Designing a nanobody against a clostridial transglutaminase-like protein

A tryptophan at the very end of the target chain was the most distinctive residue of this site, lying beside a helical face and an exposed strand. The target was a transglutaminase-like superfamily protein from Clostridia, possibly a single domain of it, and the binder was a 124-residue nanobody. All structures and outcomes here were predicted by computation, and none was measured.

Target sequence: MSLGRYFYRYTYLGKQEIRLAVGENGDRAVVYVQCDDPHQAVIQHRQTEDRLYDIVAEGAYMSEREKALFFYEWVYSQVEYDTELKRKTVYEAVMEGRSVCWGHVSAYLMLCRMVGMDCEQVYGGGHAWNRVWIDGGWKHCDITWDKSTGLGRW

Starting nanobody: QVQLVESGGGLVQAGGSLRLSCAASGRTDDILRMGWFRQAPGKEREFVAAIRWFGGSTYYADSVKGRFTISRDNAKNTVYLQMNSLKPEDTAVYYCAARVLDITSSSITLEIYWGQGTQVTVSS

Predicted structure:
Amino acid sequence: MSLGRYFYRYTYLGKQEIRLAVGENGDRAVVYVQCDDPHQAVIQHRQTEDRLYDIVAEGAYMSEREKALFFYEWVYSQVEYDTELKRKTVYEAVMEGRSVCWGHVSAYLMLCRMVGMDCEQVYGGGHAWNRVWIDGGWKHCDITWDKSTGLGRW
Amino acid sequence: QVQLVESGGGLVQAGGSLRLSCAASGRTDDILRMGWFRQAPGKEREFVAAIRWFGGSTYYADSVKGRFTISRDNAKNTVYLQMNSLKPEDTAVYYCAARVLDITSSSITLEIYWGQGTQVTVSS
């Protein structure tokens, strides 16, 4: 399995470190991403953070385990899968409500990290998902895969 | 695992009302939402209504919107389906379902648990 490249639509400092867990072999990659429009990326990032802070605040009383489930449900229910296969960014997921796997993964990642939980993106076979550290171990979760196997939008 | 037990089905005249109940037991801590599906003879099982555990948002199939109301008892892991203005077309076996995030040693997985169903018959 080869390492894939990952994109997102924001940096505000010209450089941003992204940590990835890649495939079942446990390799991690650090990818630096340059943004074509850094001013817009900063604006979009701040808007995304502001929106996600509301969700974090709603869950403030929850345990780590409850937060992991709550964030999963929020991303699952509030972000539609983009059947046009164009919308990849966390801004599009959070602020516009639609993305492919990358936007879902990035939204879940940001929510977890905002509350100090360890969470990573995982990539394999042209697909991205998350793993999150809870109950003493890494737990893989794959929101967009679960959507494809669920009974509609319920 | 999660067990779901439906009750409240029966025979009712068109225009009447019924209230279905579904009680969840077992490992209920990780329920994300509960809902109702129905299956008429010779047809596929179809979505009726659901309620999210966090936030309490409700969702309805177009065919029942305005007539059916889903609600929950926060203390009892129980959901209700109030069915008003019933039509013969609502005749079906009604199934309770729960979407649960099971946390295993290696994953968080989305599972669906089903009840055994309760018969609703609406006569002319």

Residues are numbered sequentially along each chain, not by an antibody scheme. At the start, binder R33, F37, F47, A50, A97, R99 and I112 surrounded that tryptophan, W154. Binder L32, F54 and L101 lay against the target helix around L69, while CDR3 residues 104 to 108 ran along target K139 to C141. Each round edited the template, meaning the best nanobody so far, and was compared with it.

Round 1. R27S+S106R ranked about level with the template and was not kept. In CDR1, R27 had been close to the like charge of target R65, and serine made no lasting contact. In CDR3, arginine at 106 kept the main-chain hydrogen bond to target H140. Removing a possible repulsion brought no net benefit in this pairing.

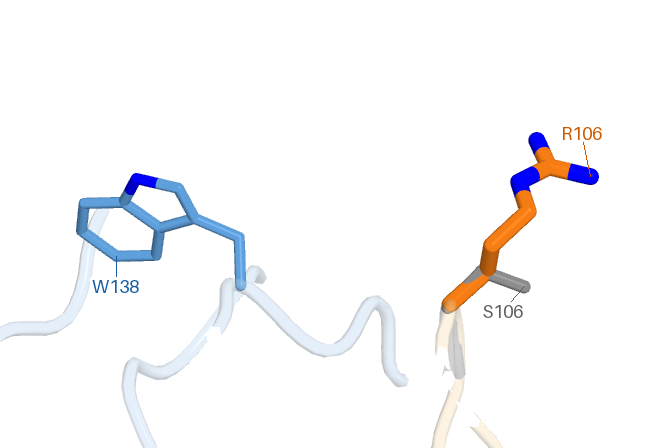
Binder S106R near target W138, with the old side chain in gray, the new one in orange and the target in blue. Throughout, dashed lines are the polar contacts of just the one model drawn; the text goes by what most predictions agree on, which may be fewer bonds.

Round 2. S106T+I112V gave a predicted gain and became the template. T106 preserved the backbone bond to target H140, and threonine's branched side chain generally suits an extended strand. Later in CDR3, I112 had touched target L151 and W154, whereas the smaller valine rested on L151. No added contact explained the gain, and the two edits could not be separated.

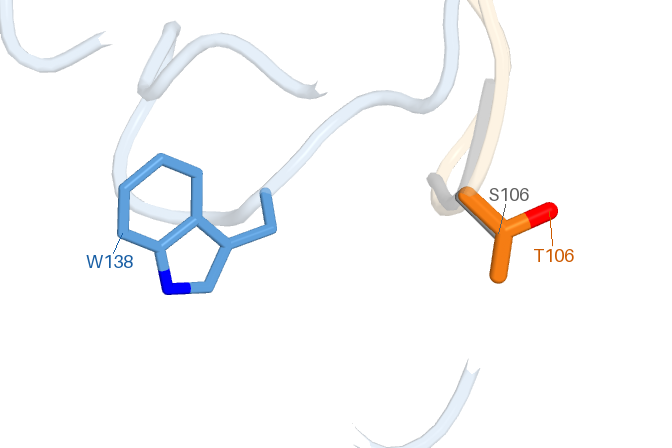
Binder S106T beside target W138.

Round 3. R52H+L110H ranked far worse and was discarded. R52 in CDR2 had formed a salt bridge with target E73, and L110 in CDR3 had nestled against target Y76, D146 and L151. The edited nanobody could not be placed with confidence, so its contacts were unknown. Histidine is shorter than arginine, usually neutral, and more polar than leucine, so either edit might have contributed.

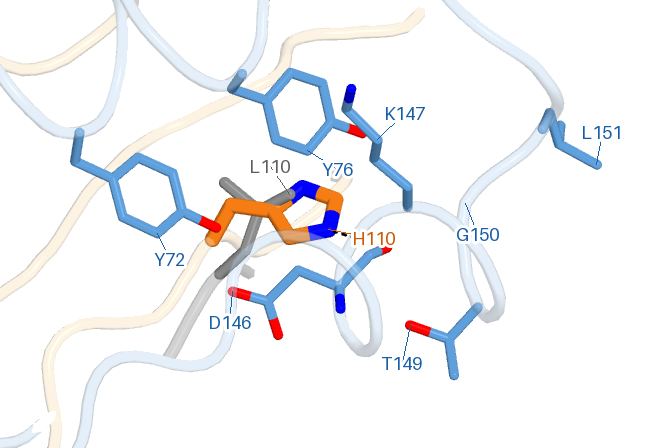
Binder L110H among target Y72, Y76, D146 and L151.

Round 4. With L101F+L110Y, predicted binding was weaker, and the template stayed. Both leucines belonged to CDR3, with L101 lying on target L69 and Y72, and L110 on target Y76, D146 and L151. No reliable binding geometry emerged. Larger, rigid rings may have crowded spaces that fitted leucine.

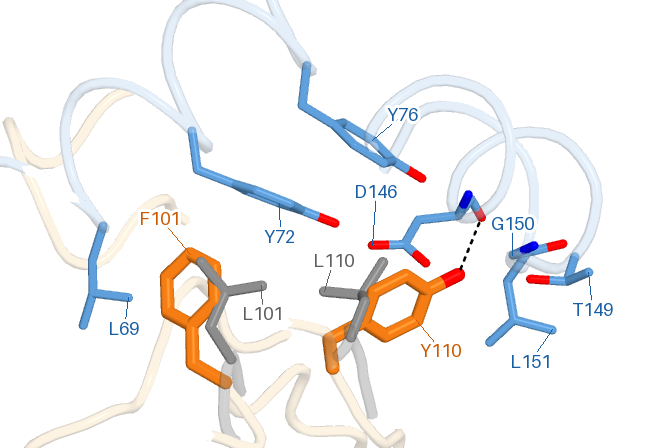
Binder L101F and L110Y with target L69, Y72, Y76, D146 and L151.

Round 5. G35E+V112I produced a large predicted loss and was dropped. G35 in CDR1 had only grazed target W154, and V112 had contacted target L151. The new complex was too uncertain to read. Since the starting design had accommodated I112, the likelier difficulty was a charged side chain beside the tryptophan, where glycine had needed almost no room.

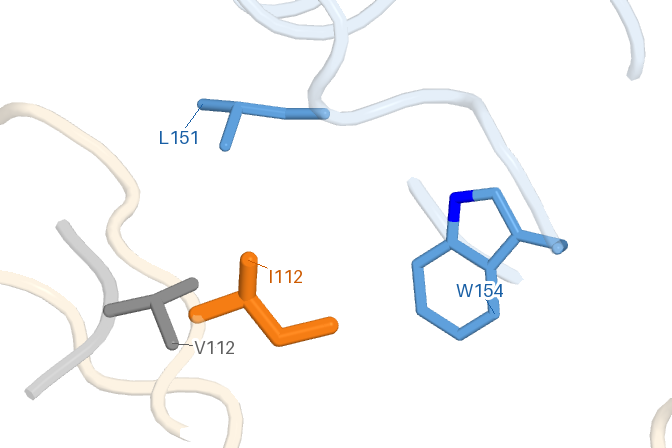
Binder V112I next to target L151 and W154.

Round 6. F54L+L101N was predicted to be very harmful and was not adopted. F54 in CDR2 had covered target M62, L69 and F70, and L101 had covered target L69 and Y72. The prediction gave no dependable placement. Shrinking one side chain and making the other polar plausibly left this hydrophobic stretch of helix poorly covered.

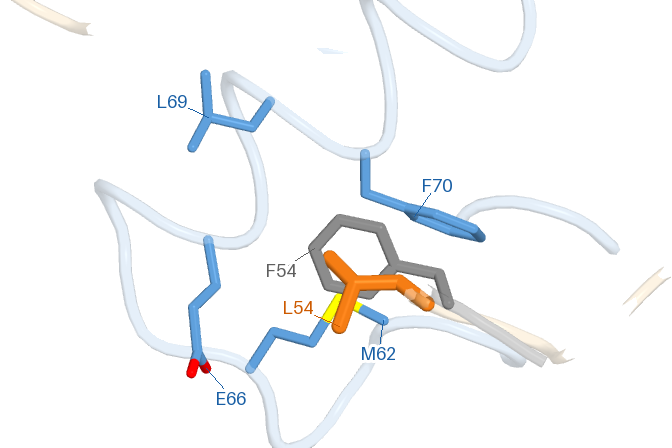
Binder F54L facing target M62, E66, L69 and F70.

Round 7. A50R+I108L ranked far better and became the template. In CDR2, A50 had simply touched target W154, whereas arginine both lay against it and hydrogen-bonded to its backbone. In CDR3, L108 retained isoleucine's contacts with target K139 and C141 and the backbone bond to H140, and also reached I134. Elsewhere, binder R33 gained packing against target E73, while binder R52 lost its salt bridge to that residue. A firmer hold on the chain end and a better fit beside the strand could each have helped.

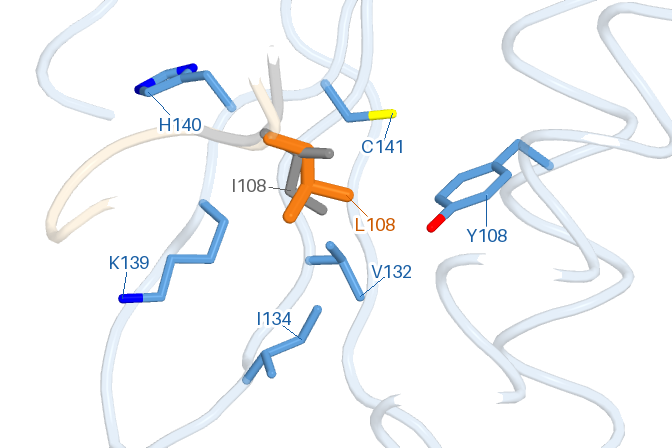
Binder I108L among target V132, I134, K139, H140 and C141.

Round 8. D30A+T104S was predicted to be harmless but offered no gain, so the template was unchanged. D30 in CDR1 had made a salt bridge with target R65 and leaned on L69, while alanine merely brushed L69. S104 in CDR3 kept threonine's backbone hydrogen bond to target K139. The salt bridge appeared dispensable, as exposed ion pairs often are.

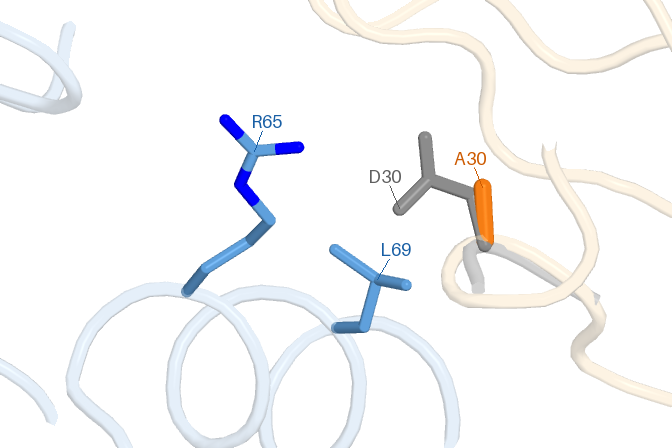
Binder D30A near target R65 and L69.

Round 9. For D30A+W53R, predicted binding was stronger, and both edits entered the template. A30 again gave up the bridge to target R65 and scarcely met L69. W53 in CDR2 had found no consistent partner, but arginine there formed a salt bridge with target E66. Binder I103 also gained contact with target I134. Set beside round 8, this suggested that the new charge pair mattered, although W53R was never tested alone.

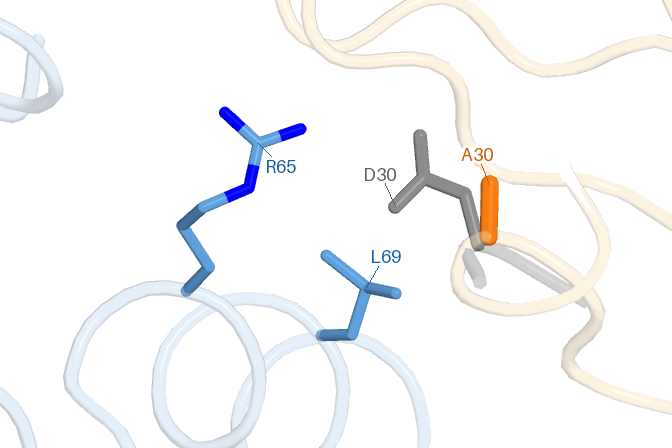
Binder D30A shown with target R65 and L69.

Round 10. G35D+S107H ranked much worse and was set aside. Like glycine, D35 made only glancing contact with target W154. In CDR3, S107 had skimmed target K139 and H140, and histidine settled against H140. Binder R33 lost its salt bridge to target E73, its hydrogen bond to S77 and its packing on W154. Binder R52 picked up E73 and binder W114 reached W154, evidently without compensating. The nearby aspartate may have drawn R33 away from its partners.

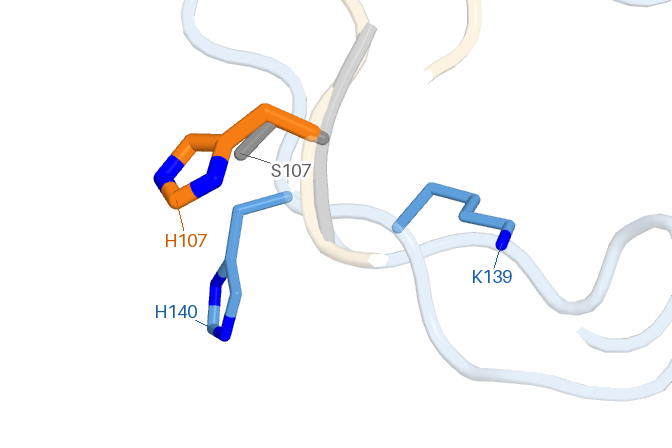
Binder S107H beside target K139 and H140.

Round 11. A large predicted loss followed T106Q+L110Y, which was not carried forward. Q106 maintained the backbone bond to target H140. L110 had touched target D146 and L151, but tyrosine kept only D146. Binder R99 gained a hydrogen bond to target Y76 and lost its bridge to E73, while binder R33 and R50 lost hydrogen bonds to target S77 and the W154 backbone, respectively. As in rounds 3 and 4, a ring at 110 may have fitted poorly, here perhaps disturbing the arginines.

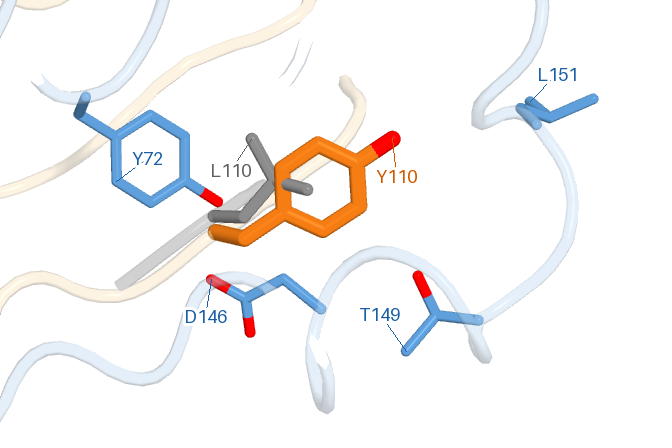
Binder L110Y with target Y72, D146, T149 and L151.

Round 12. G35D+S107R was predicted to be strongly harmful, and the template stood. D35 remained at the fringe of target W154, and R107 lay more fully against target H140 than serine had. Binder R33 again lost its bonds to target E73 and S77, with binder R52 taking up E73, and framework F47 lost contact with target W154. Every design with an acid at 35 had fared badly, which cast suspicion on that position without clearing the edits at 107.

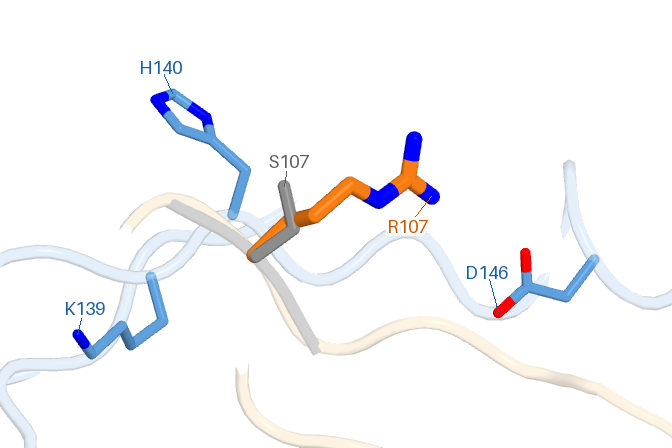
Binder S107R near target K139, H140 and D146.

Round 13. R33P+V112I ranked worse and was not retained. Proline in CDR1 still touched target W154 but could not reproduce arginine's bonds to target E73 and S77. V112 had contacted both target L151 and W154 in this template, and isoleucine met only W154. Binder F37 gained contact with target L151, and binder R52 rested on E73 and S77 but lost its hydrogen bond to S77. Binder R50 and R99 lost their bonds to the target's W154 backbone and E73, respectively. Packing seemed an inadequate replacement for this polar network.

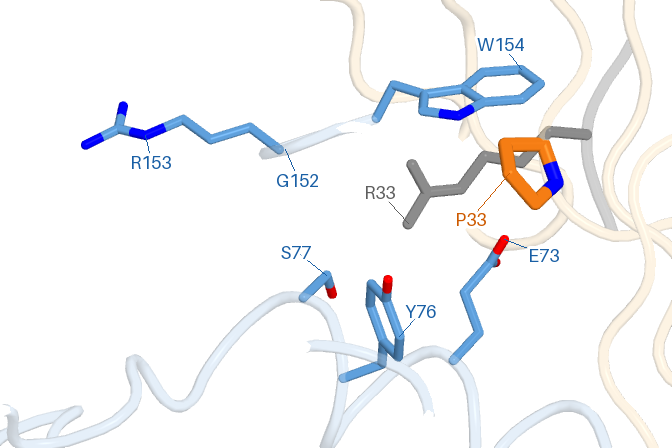
Binder R33P among target E73, Y76, S77 and W154.

Round 14. R99D+L108I left predicted binding much weaker and was rejected. R99 in CDR3 had bridged to target E73, lain against Y76, G152 and W154, and hydrogen-bonded to the G152 backbone. Aspartate kept only the W154 contact. I108 made the same contacts as leucine with target K139, H140 and C141. Binder R33 also lost its bonds to target E73 and S77, and binder R53 lost its bridge to E66. Charge reversal near E73 was the more plausible cause, although reverting 108 could have added to the loss.

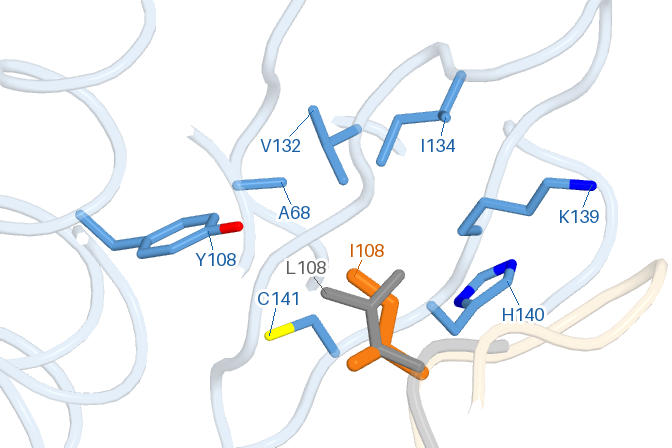
Binder L108I with target V132, I134, K139, H140 and C141.

Round 15. A97L+L101E ranked far below the template and was dropped. In CDR3, A97 had sat against target W154, and L101 against target L69 and Y72. No trustworthy arrangement was found for the new design. Leucine may have crowded the tryptophan, and glutamate may have been ill suited to a hydrophobic patch near target E73.

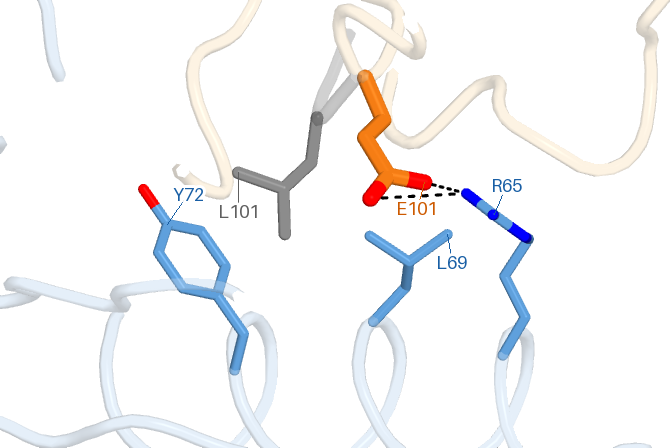
Binder L101E facing target R65, L69 and Y72.

The best design was the round 9 template, carrying D30A+A50R+W53R+S106T+I108L+I112V. It ranked far better than the start, and its interface was predicted with confidence.

Final nanobody: QVQLVESGGGLVQAGGSLRLSCAASGRTDAILRMGWFRQAPGKEREFVARIRRFGGSTYYADSVKGRFTISRDNAKNTVYLQMNSLKPEDTAVYYCAARVLDITSTSLTLEVYWGQGTQVTVSS

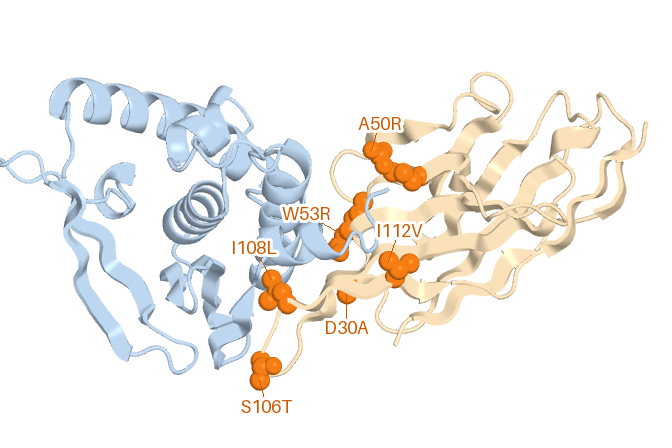
The final complex, with the target in pale blue, the binder in pale orange and side chains that differ from the start as orange spheres.

The predictions favored enclosing target W154 with binder F37, F47, A97 and V112, together with arginines at 33, 50 and 99. They also favored positive charge along the helix, where binder R33 and R99 paired with target E73, R53 paired with E66, and R52 hydrogen-bonded to S77. Hydrophobic binder residues L32, F54, L101 and I103 covered the patch around target L69. Along the target's K139 to C141 strand, the preferred CDR3 made backbone hydrogen bonds, with threonine at 106 and leucine at 108, followed by leucine at 110 against target L151.

Because edits always came in pairs, the cautions are inferences. The predictions disfavored designs with acids at binder 35 or 99, proline at 33, bulk at 97, rings at 110, or aromatic or polar replacements for L101.